# Edits to a minibinder against a Eubacteriales DNA primase/nucleoside triphosphatase C-terminal domain-containing protein

The starting design, a 93-residue minibinder, lay with helices 1 and 3 against the target. All structures and outcomes here were computed, and no affinity measurement supports them.

Starting design: MEAKLRAIRLLHRRYLEFRQEQRQLPPEQRERNKQQFIQEVAQIKERFLEEGIYEYVDENGQLQVEQEPFTEEELRNFRRVFAELYRRIERLQ

Target, possibly one domain of the full protein: METVKRSSNNVIEFLQSEGYIRFKADSEASSKALYEAYQRWCEDNAQKPMSANRLSSELAQNESLYNVEATNNVYAAGKWVRGFIGVEVLSLLPY

In silico complex, binder last:
């Protein structure tokens, strides 16, 4: 019997979810875009979002697990910004 | 600018593949493979920053080669990309 999941550690659940992000070596995503995707997942799953730093830290501390790497050199919206190589944000499927 | 950004994404893909390969190699092979990758990156950097020659994968998945001059802003940004990449490679075993 599974215990009801508490909202205090839902970043890992988001990173393992489908439909919001995809881990792919030729992709990149800004930290902002990743956090926005996480917030959408939280809304859709009745979860309270943790901080952007908690999301970024989980990825940065587990770079080999997810095959990503933190970088200051993601190009987004005309700027070079912080983010990760190896991951992309997806469009949500209509429901 | 779009083709140049795709060239950077190709470089990032090659780095992530290299990093994964390093974890799977026996320790005695890792230093040689790392030095080979460093030499490859150095050649890419020289062609990119000094000659304006770069490779990228287009929208159809085909490898392309372009040559064009870079602006001073582009050169500054791309030098930063390569500097970060070298620091990342140096941190690996």

Binder Y15, R19 and R88 gathered around target E69, while binder L5, N77, F78 and V81 rested against target W80. Below, target residues are always labelled as such; all others are the binder's.

## H to R at position 12, R to E at position 80

H12 lay against target I85, and R80 hydrogen-bonded to target N73. The calculation favored this variant, which became the parent, the running best on which edits were made. R12 kept target I85 and added a salt bridge to target E28 and a hydrogen bond to the target N73 backbone. E80 only grazed target N73, while R88 gained a salt bridge to target E63. Arginine's reach and charge at position 12 may have outweighed a loss at position 80.

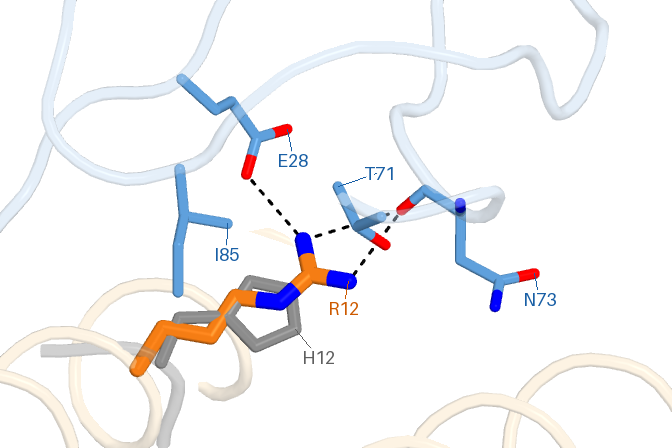
H to R at position 12, with the old side chain gray, the new one orange and target E28, T71, N73 and I85 blue. Each close-up shows one of several predicted models, with close polar atoms joined by dashes; only those that persist from model to model count as bonds in the text.

## L to M at position 5, R to K at position 23

L5 touched target Y75 and W80, and R23 lay against target S64 and hydrogen-bonded to it. This pair was disfavored. M5 retained the aromatic neighbors, and K23 kept only the hydrogen bond. Reduced packing or methionine's flexibility could be responsible.

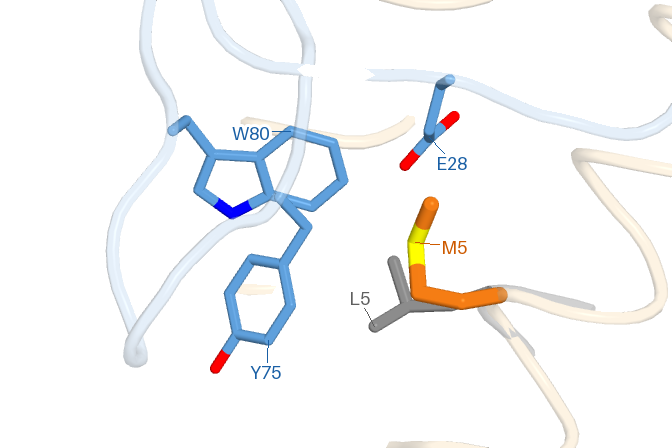
L to M at position 5, near target Y75 and W80.

## L to R at position 16, R to V at position 79, R to E at position 88

L16 nestled against target A25 and I85, and R79 had no steady target partner. R88 formed salt bridges with target E63 and E69 and bonded to the target A70 backbone. The calculation strongly disfavored the variant and could not place it reliably. Charge in a nonpolar patch and repulsion between carboxylates are both plausible causes.

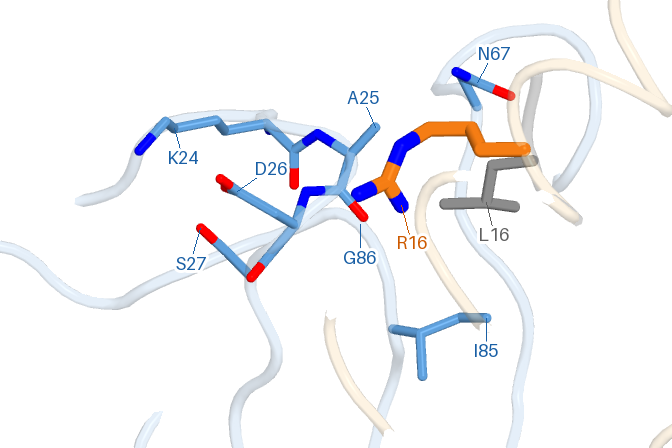
L to R at position 16, overlaid on the parent's pose near target A25, N67 and I85.

## R to F at position 12, Q to H at position 20, E to H at position 80

R12 engaged target E28, N73 and I85, Q20 touched target N67, and E80 brushed target N73. These edits were heavily disfavored, leaving the binder's placement uncertain. Phenylalanine cannot supply arginine's polar interactions, although either histidine may also have contributed.

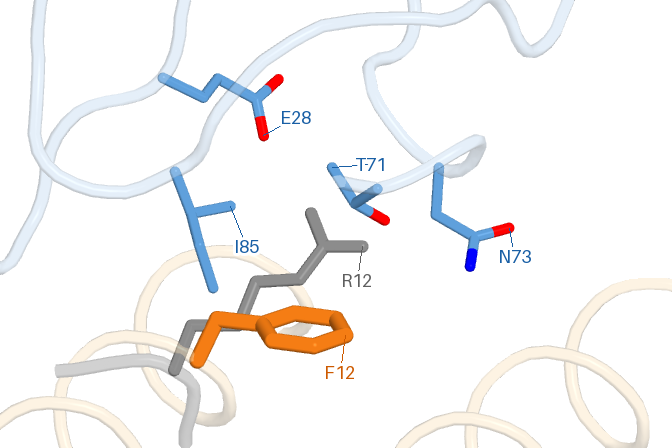
R to F at position 12, near target E28, N73 and I85.

## E to R at positions 40 and 80

E40, in helix 2, made no steady target contact, and E80 scarcely reached target N73. Favored by the calculation, this variant became the parent. The restored R80 leaned on target N73 and hydrogen-bonded to it, while R19 lost its packing against target E63. R40 stayed outside the interface. The recovered bond is a likely contributor, though added positive charge might also suit this acidic site.

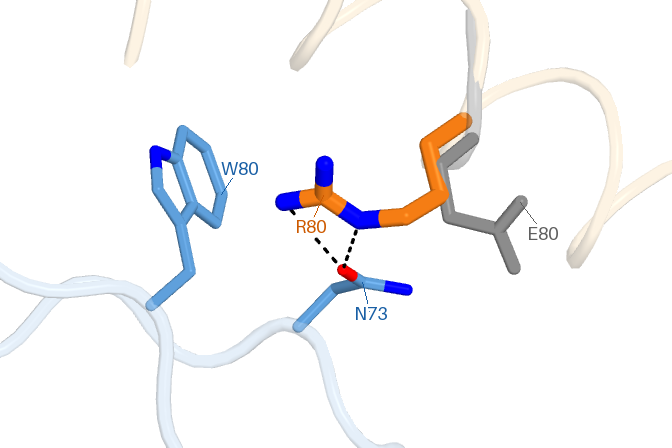
E to R at position 80, near target N73 and W80.

## L to R at position 16, F to Y at position 78, E to R at position 84

L16 contacted target A25 and I85, and F78 met target W80. E84 hydrogen-bonded to target T71 and N73 and to the target N72 backbone. The variant was strongly disfavored, and no dependable binding geometry emerged. Arginine at position 16 was again suspect, as was the removal of the hydrogen-bond acceptors of E84.

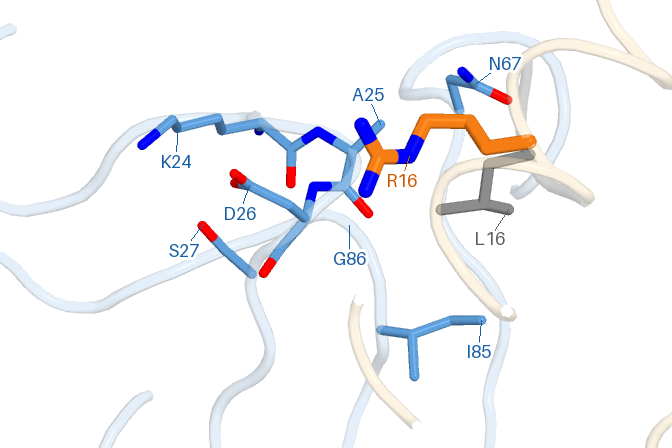
L to R at position 16, superimposed on the parent's pose beside target A25, N67 and I85.

## Y to R at position 15, Q to R at position 20

Y15 hydrogen-bonded to target E69 and lay against target E69 and I85; Q20 touched target N67. The calculation disfavored these edits. R15 formed a salt bridge to target E69, but R19 lost its own, along with its hydrogen bond to target N67. R20 hardly met that asparagine. The arginines at positions 15 and 19 may have competed for the same carboxylate.

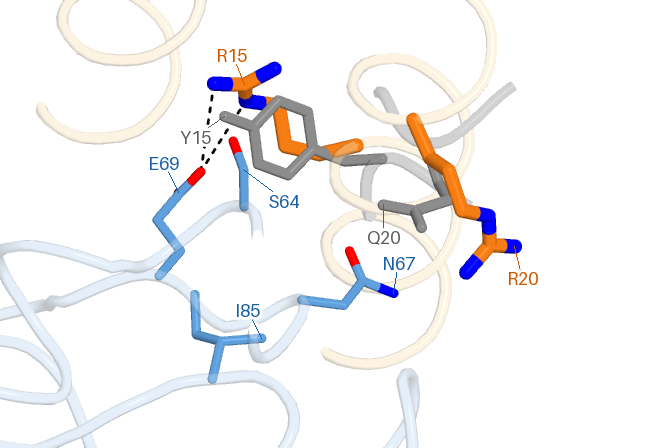
Y to R at position 15 and Q to R at position 20, near target N67, E69 and I85.

## L to N at position 10, Y to F at position 54, F to L at position 70

These residues, in helix 1, strand 1 and a loop respectively, had no lasting contact with the target. The variant was favored and carried forward as the parent. The replacements also lay outside the interface, so contacts do not explain the gain.

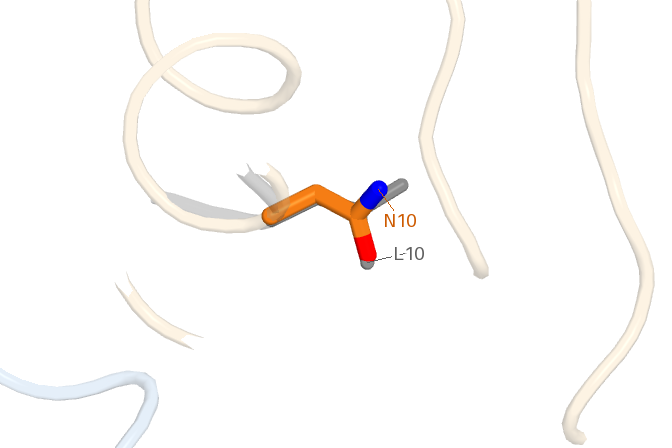
L to N at position 10, with no target residue near enough to draw.

## R to V at position 13, V to Q at position 81

R13 rested on target A25 and D26, and V81 on target N73 and W80. The calculation disfavored this pair by a wide margin. V13 kept the same neighbors, but Q81 lost target W80. Target E69 lost its hydrogen bond from Y15 and its salt bridge with R19, and E84 no longer packed against target T71. A longer, polar residue at position 81 may have unsettled both helices.

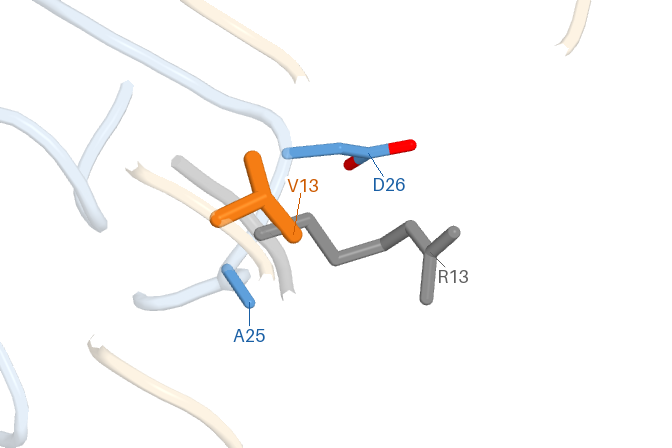
R to V at position 13, near target A25 and D26.

## L to M at position 5, E to Y at position 84

L5 sat against target Y75 and W80, while E84 bonded along target T71, N72 and N73. The variant was disfavored. M5 preserved the aromatic contacts. Y84 still touched target T71 but exchanged the glutamate's hydrogen bonds for bonding to the target A70 backbone, and L16 lost a contact with target N67. Tyrosine probably replaced the carboxylate's network only in part.

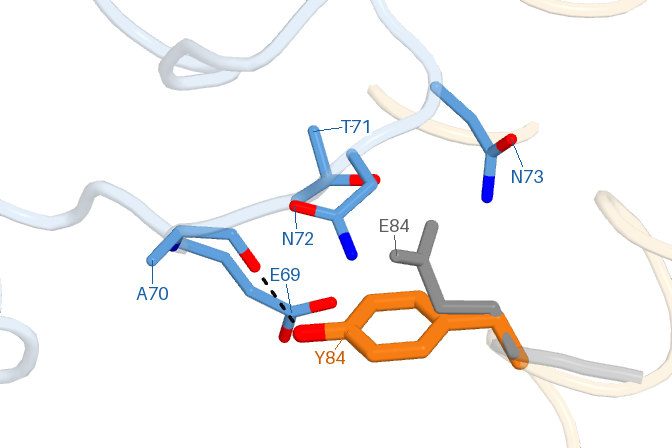
E to Y at position 84, near target A70, T71, N72 and N73.

## L to I at position 5, R to L at position 13

L5 adjoined target Y75 and W80, and R13 adjoined target A25 and D26. The calculation favored the parent over this variant. Both replacements kept those partners, yet L16 and Q20 lost target N67, suggesting a small shift of helix 1.

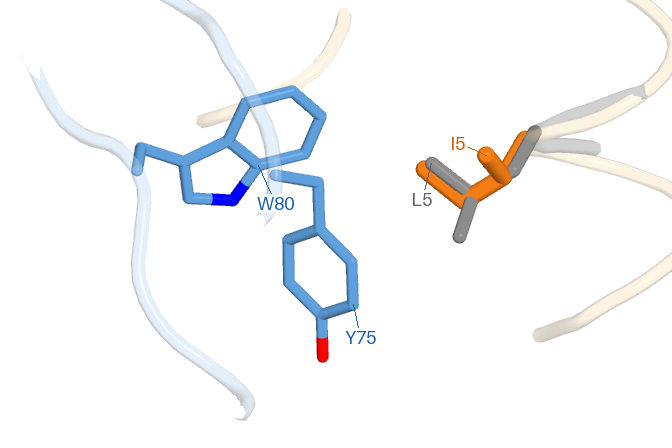
L to I at position 5, near target Y75 and W80.

## R to A at position 13, Y to M at position 15

R13 touched target A25 and D26, and Y15 hydrogen-bonded to target E69. This combination was disfavored. Packing persisted at both positions, but methionine lacks tyrosine's hydroxyl and the hydrogen bond disappeared. That loss, or the removal of positive charge near target D26, may account for the outcome.

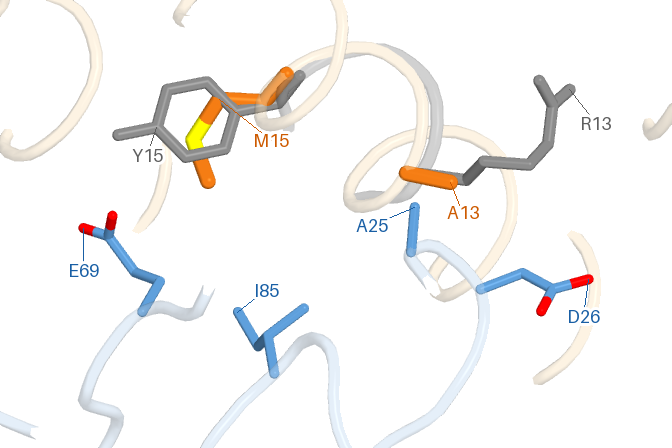
R to A at position 13 and Y to M at position 15, near target A25, D26 and E69.

## E to Q at position 21, K to Y at position 45

Neither E21 in helix 1 nor K45 in helix 2 steadily contacted the target. The calculation was essentially indifferent, and the parent was retained. Q21 and Y45 likewise found no target partners, which probably explains the neutral result.

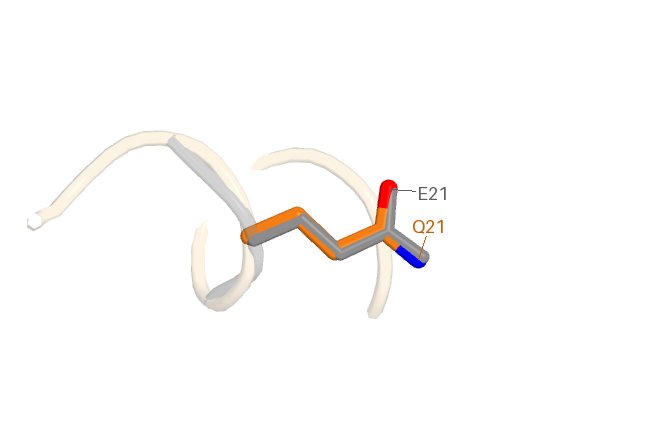
E to Q at position 21, with no target residue within drawing range.

## L to F at position 5, Y to R at position 15, L to V at position 16

L5 met target Y75 and W80, Y15 bonded to target E69, and L16 spanned target A25, N67 and I85. The variant was strongly disfavored. F5 kept its neighbors and R15 formed a salt bridge to target E69, but V16 reached only target A25. R19 lost its bond to the target E63 backbone, while R9 gained contact with target D26. Valine was probably too short for its patch, although the other edits may have added to the cost.

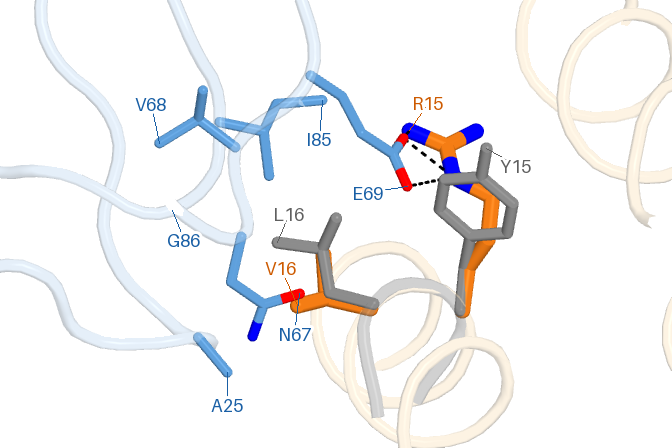
L to V at position 16 and Y to R at position 15, near target A25, N67, E69 and I85.

## R to K at positions 13 and 88, E to V at position 84

R13 lay on target A25 and D26, E84 bonded to target T71, N72 and N73, and R88 bridged target E63 and E69. The calculation weighed heavily against these edits. K13 kept its contacts, V84 merely skimmed target N73, and K88 paired with target E69 alone. Valine's side chain cannot hydrogen-bond, and lysine lacks arginine's broad guanidinium group, so helix 3 probably lost much of its polar anchoring.

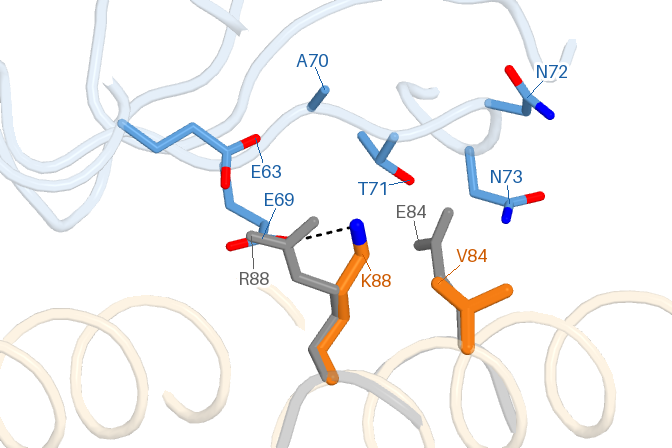
R to K at position 88 and E to V at position 84, near target E63, E69, T71 and N73.

## M to V at position 1, R to H at position 12, R to T at position 80

M1 grazed target Y75, R12 engaged target E28, N73 and I85, and R80 bonded to target N73. This variant was sharply disfavored. V1 made no steady contact, H12 kept only target I85, and T80 scarcely reached target N73. L16 gained target V68, while Q20 lost target N67. Losing the arginines' polar interactions is the likeliest explanation.

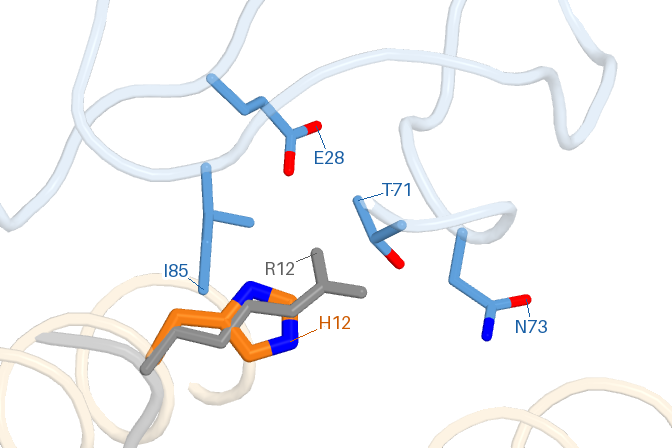
R to H at position 12, near target E28, N73 and I85.

## The final design and what the predictions favor

The best design came from the variant edited at positions 10, 54 and 70. It differed from the start by N10, R12, R40, F54 and L70, with R80 restored. The calculation strongly favored it over the start and modelled its interface confidently.

Final design: MEAKLRAIRNLRRRYLEFRQEQRQLPPEQRERNKQQFIQRVAQIKERFLEEGIFEYVDENGQLQVEQEPLTEEELRNFRRVFAELYRRIERLQ

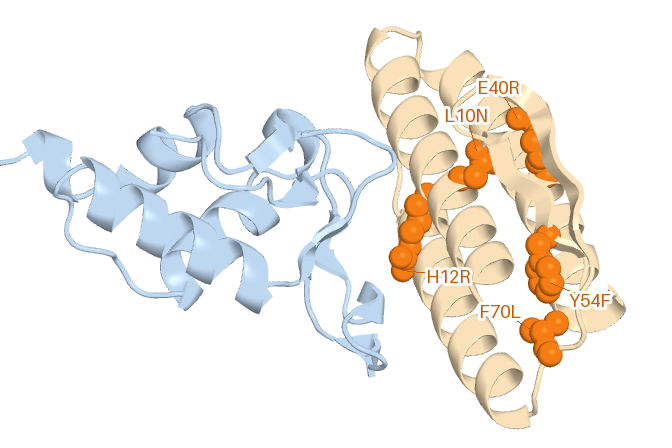
The final complex, with the target pale blue, the binder pale orange and side chains that differ from the start as orange spheres.

Because every variant combined edits, preferences at single positions remain inferences. On helix 1, the predictions favor arginine at position 12 to reach target E28 and N73, tyrosine at position 15 to hydrogen-bond with target E69, and leucine at position 16 to cover target A25 and I85. On helix 3, they favor arginine at position 80 and glutamate at position 84 along target T71 to N73, compact nonpolar valine at position 81 against target W80, and arginine at position 88 spanning target E63 and E69. R19 also bridged those glutamates but was never edited, and every variant replacing L5 or R13 was disfavored.

For predicted binding, the changes to avoid are a charged or shorter residue at position 16, another arginine at position 15 beside R19, a longer polar residue at position 81, and the loss of R12, E84 or R88.